User: The target is the ATPase component of a bacterial high-affinity branched-chain amino acid ABC transporter (LIV-I protein F).

Target sequence: MLKLDNINLYYGVIHALKNISLEVEQGEIVTLIGANGAGKTSTLRAISGLEPIKSGNITFKGSPLNKVPSNKIVSLGLSHVPEGRRVFPELTVMENLELGAYLRKDKAGIKQDLEIVFSKFPRLKEREKQAAGTLSGGEQQMLAIGRALMNRPEMLLLDEPSMGLAPLVVKDIFDTIVEINKSGTTVLLVEQNANMALAIAHRAYVLETGKMVTSGNAQDLLNDAAIKNAYLGE

Starting nanobody: QVQLVESGGGLVQAGGSLRLSCVVSGSTIDDSIMGWYRQAPGKQRELVAAILASGKEYYVDSVKGRFTISKDNAKKTVYLQMNSLKPEDTADYFCNLQLDLYGDDEVWGQGTQVTVSS

The two are predicted to dock like this:
């Protein structure tokens, strides 16, 4: 479904992504883990058309993305939930969700999808008329994810959705990601919380300083002594 | 390179009207979210109104019924019709183009000042 083939990305003279290759098959949860500054966010931004690559190829469903504008990539069925929860704080929960359908014109389908989102995020339904700026950080993160689903993405890119959240909220976020994937959405998940990310993923890639250092089955990596020592706190 | 240029600001008495325009160069606006934001002295920039590709309009409560957002895709222009202006509407008004709702790929204009006298 998604393929990165030896992509390179620079910020001025800084070589931020160094010959990065990865694949995500349809129906998978794939996680990209590593420390801050390892290139995780830069990888998602390259895929989303928010940062140009210097070299290499990015393909989605067989079509090249290398020079496709970010708003056209979204119309291909690839949605990106960035770090930082990016809600419209002056608008209600309902209004924020409706904005997620900004490329759609099918009123009946949009209403159906609002109901589906509220079934996945019951806390958002309870607060549907509440201004998004008054939500907790966890509720804002749920809103950002729910808003991304309103465009019926075939693939969802998630940038550290658990960052800065309380443990029970983190569990809720990861449980929701699993449910979204079981409903047929392909997921690429960037996380610093390697334990939780590996526990739900099918496959993982490990980044250090812009380089892919290892990859494999997520459960194998979760049990790998070197990975446990470096990234899992053991 | 995408650029946004606002115009139409000025000084107006309370109860008056102004029409702001924002001309976009270097991109189409057909598939983007266009918005108007404002920033009063000493306050954070806040959303005023937004218009989607579908033409659906969103307004914050403080301007509902008084302000109307519209666009002309062929002229690459977004408008804000501001009626029944109040002194609290005094602010710098900024046009915003979001090329990707969930990313950092947005463009701002330099702003146009609106001053509403009592």
């Amino acid at each position: 479904m998604l393929k990165l083939d030896n992509i390179n990305l620079y910020y001025g003279v800084i070589h931020a992504l160094k010959n990065i290759s990865l694949e995500v098959e349809q129906g998978e949860i794939v996680t990209l883990i590593g420390a801050n500054g390892a290139g995780k966010t830069s990888t998602l931004r390259a895929i989303s058309g928010l940062e140009p690559i210097k070299s290499g190829n990015i393909t989605f469903k067989g079509s090249p993305l290398n020079k496709v504008p970010s708003n056209k990539i979204v119309s291909l069925g690839l949605s990106h939930v960035p770090e930082g929860r990016r809600v419209f704080p002056e608008l209600t929960v309902m209004e924020n969700l409706e904005l997620g359908a900004y490329l759609r014109k099918d009123k009946a389908g949009i209403k159906q999808d609002l109901e589906i989102v509220f079934s996945k995020f019951p806390r958002l339904k309870e607060r549907e008329k509440q201004a998004a700026g008054t939500l907790s950080g966890g509720e804002q993160q749920m809103l950002a994810i729910g808003r991304a689903l309103m465009n019926r993405p075939e693939m969802l890119l998630l940038d550290e959705p658990s960052m800065g959240l309380a443990p029970l909220v983190v569990k809720d976020i990861f449980d929701t990601i699993v449910e979204i994937n079981k409903s047929g959405t392909t997921v690429l998940l960037v996380e610093q919380n390697a334990n939780m990310a590996l526990a739900i993923a099918h496959r993982a890639y490990v980044l250090e300083t812009g380089k892919m250092v290892t990859s494999g089955n997520a459960q194998d990596l979760l049990n790998d002594a070197a990975i446990k020592n470096a990234y899992l706190g053991e | 390179q995408v650029q946004l240029v606002e115009s139409g600001g000025g000084l107006v008495q309370a109860g008056g009207s102004l029409r702001l325009s924002c001309v976009v160069s270097g991109s189409t606006i057909d598939d983007s979210i266009m918005g108007w934001y404002r920033q009063a002295p000493g306050k954070q920039r806040e959303l005023v109104a937004a218009i989607l590709a579908s033409g659906k309009e969103y307004y914050v409560d403080s301007v509902k019924g008084r302000f109307t957002i519209s666009k002309d895709n062929a002229k690459k222009t977004v408008y804000l019709q501001m009626n029944s202006l109040k002194p609290e509407d005094t602010a710098d008004y900024f046009c915003n183009l979001q090329l990707d709702l969930y990313g950092d790929d947005e463009v701002w204009g330099q702003g146009t000042q609106v001053t509403v006298s009592s």

Reply: Every structure and every effect on binding discussed here is computed, not measured.

User: What do the binder mutations D31F, D100E and G103L do together?

Reply: They give a poorer predicted binder, so the starting design remains the reference. Originally, binder D31 in CDR1 forms a salt bridge with target K72, while D100 and G103 in CDR3 only graze the target. The mutant cannot be placed reliably, and no single mutation can be blamed.

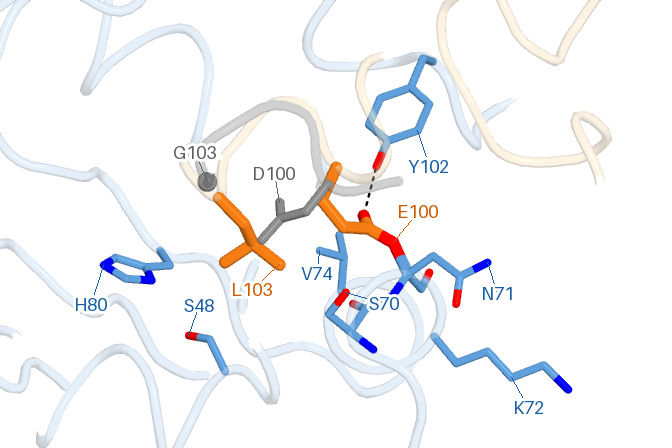
Binder G103L and D100E near target S70, V74 and H80, with old side chains gray, new ones orange and target residues blue. These views use one predicted model apiece and draw its polar contacts as dashes; the text follows the consensus of the predictions, so the two can differ.

User: What about D104G?

Reply: Predicted binding is about the same, and the reference stays. Binder D104 in CDR3 has salt bridges to target R45 and R86, whereas glycine merely brushes R86. Nearby, binder Y102 gains a hydrogen bond to the target G100 backbone, and binder L101 loses contact with target R147. The salt bridges seem dispensable, or their loss is offset.

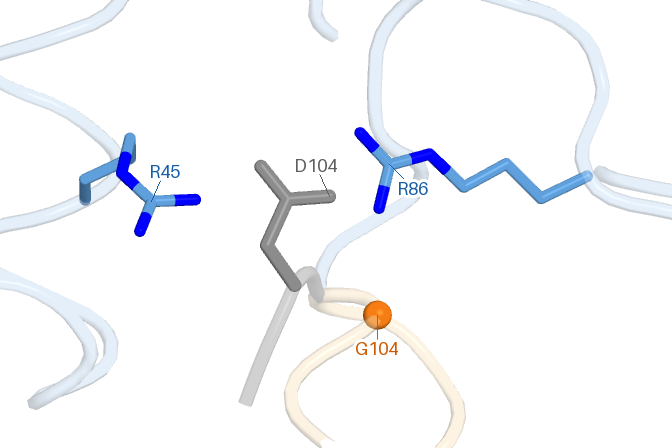
Binder D104G beside target R45 and R86.

User: How does G103I fare?

Reply: It is a predicted gain and becomes the reference. The CDR3 glycine hardly reaches target L50, P82 and R86, but isoleucine rests against L50 and H80, probably burying nonpolar surface. Binder Y102 also shifts, exchanging target H80 for target V74 and Y102 and hydrogen bonding to the target G100 backbone. Binder D104 loses its salt bridge to target R45.

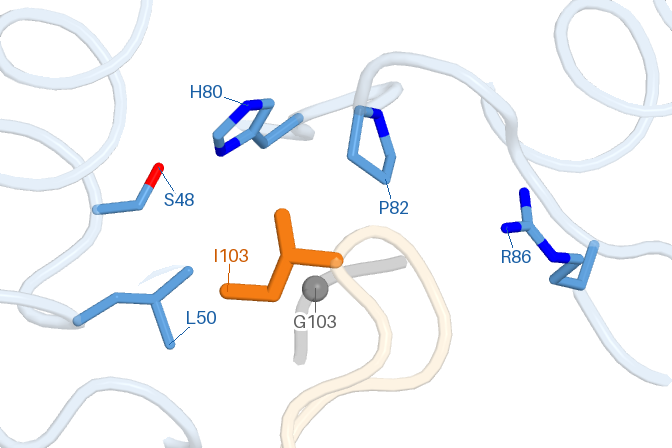
Binder G103I with target L50, H80, P82 and R86.

User: And L99F in the binder's CDR3?

Reply: The calculation disfavors it, so leucine stays. That leucine lightly touches target N71 and Y102. A rigid aromatic ring may fit poorly here, though there is no dependable model of the mutant complex to show it.

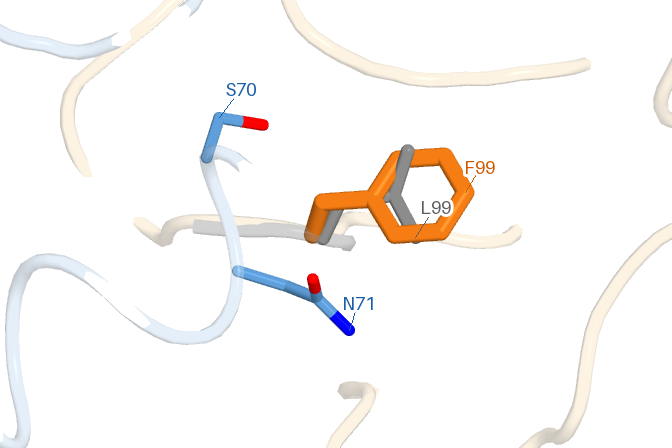
Binder L99F near target S70 and N71.

User: What happens with L52F, Y58F and Y102F together?

Reply: The result is a large predicted loss, and none is kept. In the reference's CDR2, L52 lies against target L99 and Y102, and Y58 against target E95 and L99. Binder Y102 sits in a pocket that includes target V74, G100 and A148. The mutations enlarge one side chain and remove two hydroxyls, but the resulting arrangement is too uncertain to show which change matters.

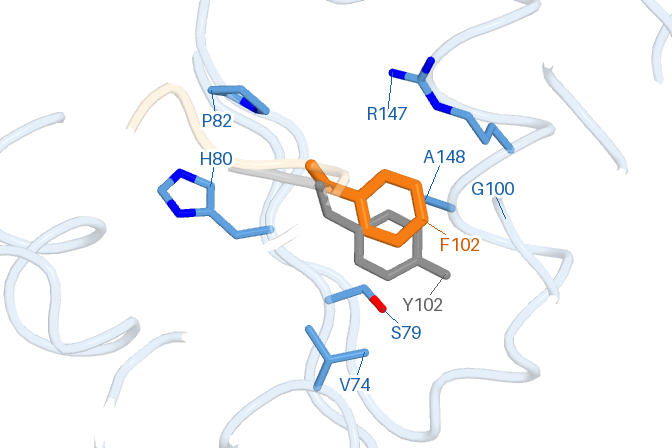
Binder Y102F, one of this trial's mutations, with target V74, G100, R147 and A148.

User: What does Y102F do alone?

Reply: It makes no real difference to predicted binding, and the reference keeps tyrosine. Phenylalanine gives up the hydrogen bond to the target G100 backbone and the contact with target S79, but still meets target V74, G100, Y102, A148 and N151 and adds R147. Binder I103 also reaches target P82. The hydroxyl appears unnecessary, which suggests that the previous loss involves the CDR2 mutations.

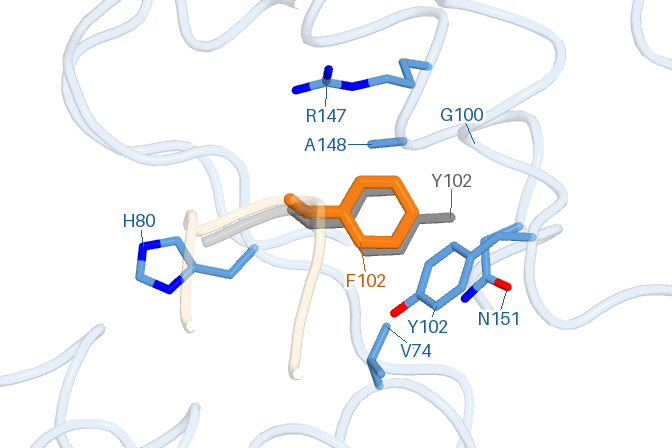
Binder Y102F among target V74, G100, Y102, R147, A148 and N151.

User: What about M34V in CDR1?

Reply: The calculation is indifferent, and methionine stays. Neither side chain makes a lasting contact with the target, which may explain it, although binder Y102 does lose touch with target N151.

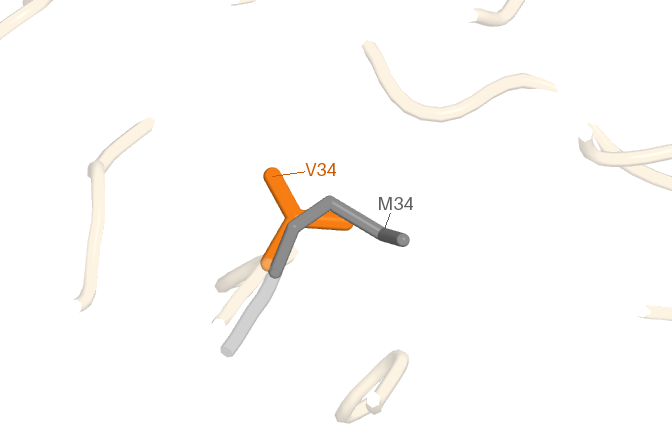
Binder M34V, with no target residue close enough to draw.

User: How does D104G do now that the binder has I103?

Reply: It again comes out level in the prediction and is not adopted. In this reference, aspartate only skims target P82 and R86, and glycine skims R86, so there seems to be little to lose.

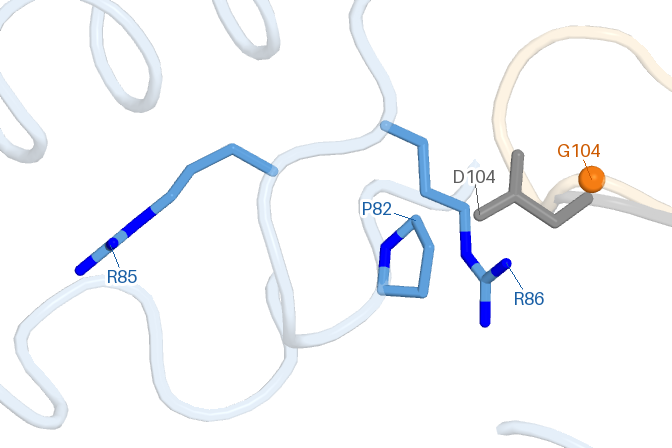
Binder D104G near target P82, R85 and R86.

User: Suppose CDR2 takes L52V, K56Y and Y58N.

Reply: That design is expected to be a weaker binder and is dropped. Binder K56 forms a salt bridge with target E98 in the reference, and binder L52 and Y58 both lean on target L99. Losing the charge or shrinking those two side chains could be costly, but the effects cannot be separated, and the new contacts are uncertain.

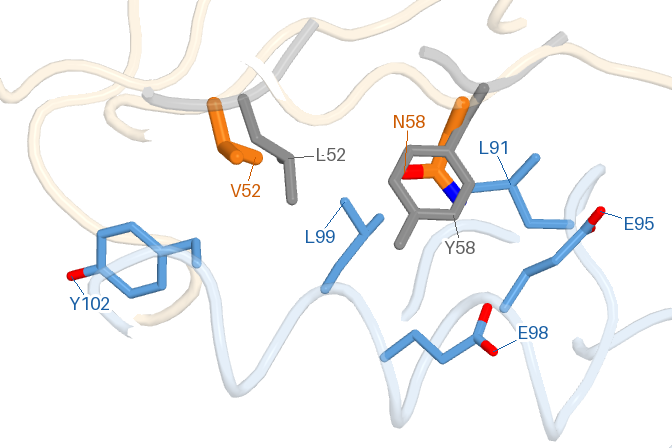
Binder Y58N and L52V with target E95, E98, L99 and Y102.

User: What does D31Y do by itself?

Reply: It is a predicted loss, so aspartate stays. Tyrosine cannot form the salt bridge with target K72, and the complex is no longer modelled with confidence. Either the missing charge or the added aromatic bulk could be responsible, and both fit the earlier trial containing D31F.

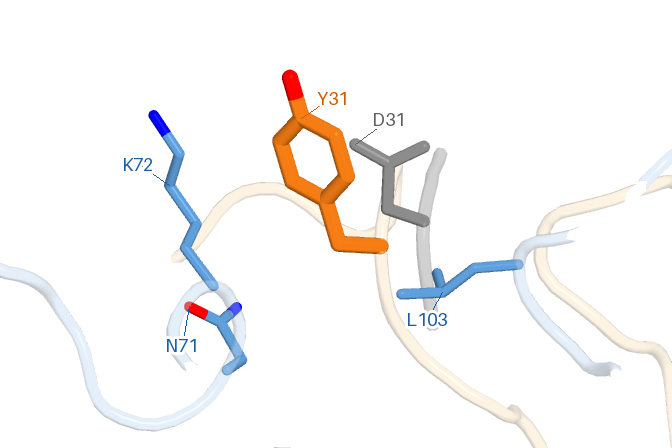
Binder D31Y beside target N71, K72 and L103.

User: And D104I?

Reply: This is a poorer predicted binder, leaving the reference unchanged. Aspartate has only glancing contact with target P82 and R86, and the mutant finds no clear docking position. Since glycine is tolerated, the likelier problem is isoleucine's branched, nonpolar bulk rather than the lost charge.

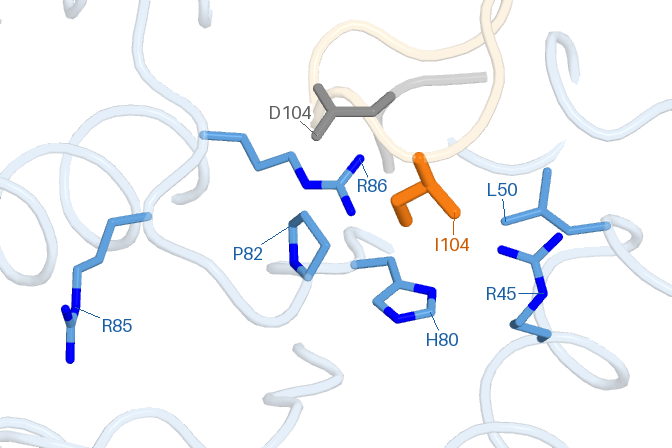
Binder D104I with target R45, P82, R85 and R86.

User: How about Y59R, D100P and D104Y?

Reply: The combination is disfavored by the calculation and set aside. Beforehand, binder Y59 in CDR2 grazes target L91, binder D100 rests on target V74, and binder D104 brushes target P82 and R86. Proline might distort CDR3, or tyrosine might crowd position 104, but no trustworthy structure is available to decide.

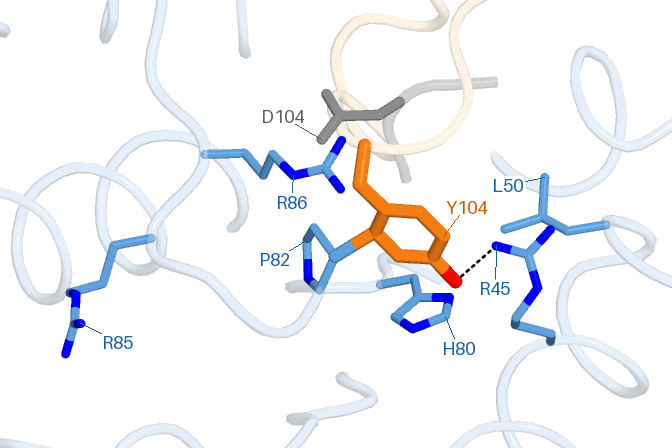
Binder D104Y near target R45, P82, R85 and R86.

User: What if binder Y102 becomes histidine, Y102H?

Reply: Expected binding is essentially unchanged, and tyrosine is retained. Histidine keeps the contacts with target V74, S79, G100, A148 and N151 and the hydrogen bond to the G100 backbone. It leaves target Y102 but adds a backbone-to-backbone hydrogen bond with target H80, while binder L101 gains a backbone hydrogen bond to target Y102. The pocket apparently accepts several kinds of aromatic ring.

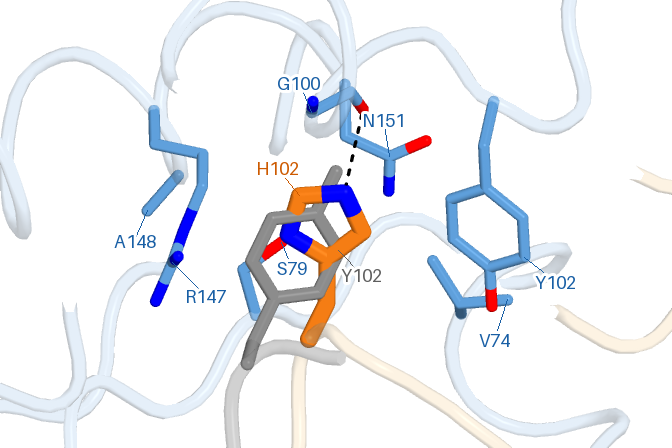
Binder Y102H among target V74, S79, G100, A148 and N151.

User: What comes of combining S32V, Y102F and D104G?

Reply: This is expected to be a much stronger binder, and all three mutations join G103I in the reference. Binder F102 occupies the same pocket, losing target S79 and the G100 hydrogen bond while adding target R147. Binder G104 just reaches target R86, and position 32 in CDR1 has no steady target contact before or after. The salt bridge from binder D31 to target K72 disappears, so it seems inessential.

These contacts do not explain the gain. Y102F and D104G are each neutral alone, and S32V is never tested alone, so the cause could be an indirect effect of valine or the combination.

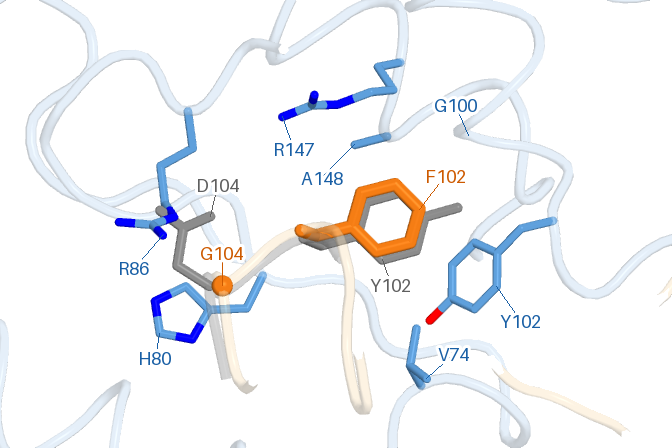
Binder Y102F and D104G with target V74, R86, G100, R147 and A148.

User: What does D100N do from there?

Reply: It yields a better predicted binder and is carried forward. Aspartate rests on target V74; asparagine keeps that contact, adds target S70 and hydrogen bonds to its backbone. Binder L99 also settles against target N71. An amide can donate a hydrogen bond where a carboxylate cannot, which plausibly suits this site at almost no change in size.

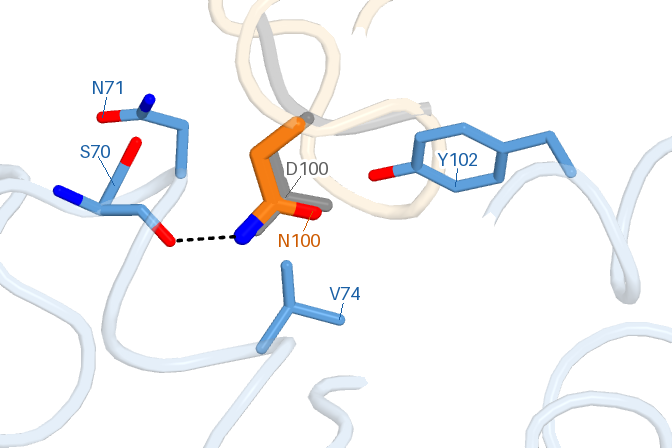
Binder D100N beside target S70, N71 and V74.

User: And Y58H?

Reply: The calculation strongly disfavors it, so the reference stands. Binder Y58 lies across target L91, E95 and L99 and hydrogen bonds to target E98, whereas histidine retains only E95. The smaller, more polar ring probably cannot cover the leucines or reach E98. This agrees with the losses in the combined trials containing Y58F and Y58N.

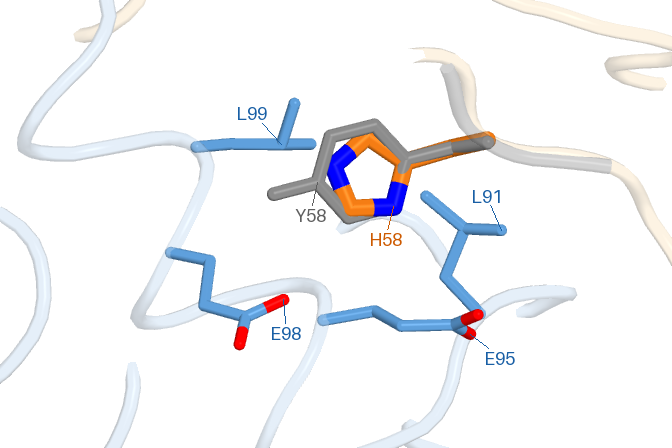
Binder Y58H with target L91, E95, E98 and L99.

User: Which design is best overall?

Reply: The one carrying S32V, D100N, Y102F, G103I and D104G. It is a far better predicted binder than the start, with a confidently modelled interface.

Final sequence: QVQLVESGGGLVQAGGSLRLSCVVSGSTIDDVIMGWYRQAPGKQRELVAAILASGKEYYVDSVKGRFTISKDNAKKTVYLQMNSLKPEDTADYFCNLQLNLFIGDEVWGQGTQVTVSS

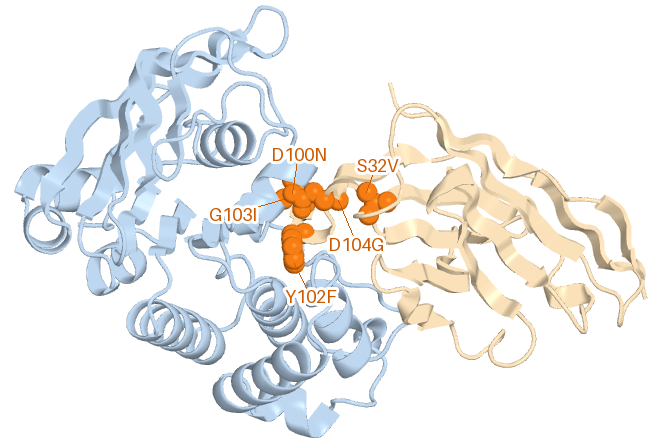
The whole final complex, with the target pale blue, the binder pale orange and side chains that differ from the start as orange spheres.

User: What does this target want from a binder?

Reply: The predictions favor a largely nonpolar stretch in CDR3: binder L101 against target F88, L99 and Y102, an aromatic ring at 102 in the pocket around target V74, G100 and A148, and isoleucine at 103 against target L50 and H80. On either side, binder N100 and D105 hydrogen bond to target S70, with the neutral amide preferred to aspartate at 100.

In CDR2, they favor keeping tyrosine at 58 across target L91, E95 and L99. Binder L52 adds nonpolar contact with target L99 and Y102, and binder K56 pairs with target E98, though neither is tested alone.

The calculations argue against histidine at binder position 58, large aromatics at 31 or 99, and bulky side chains at 104, where glycine is enough.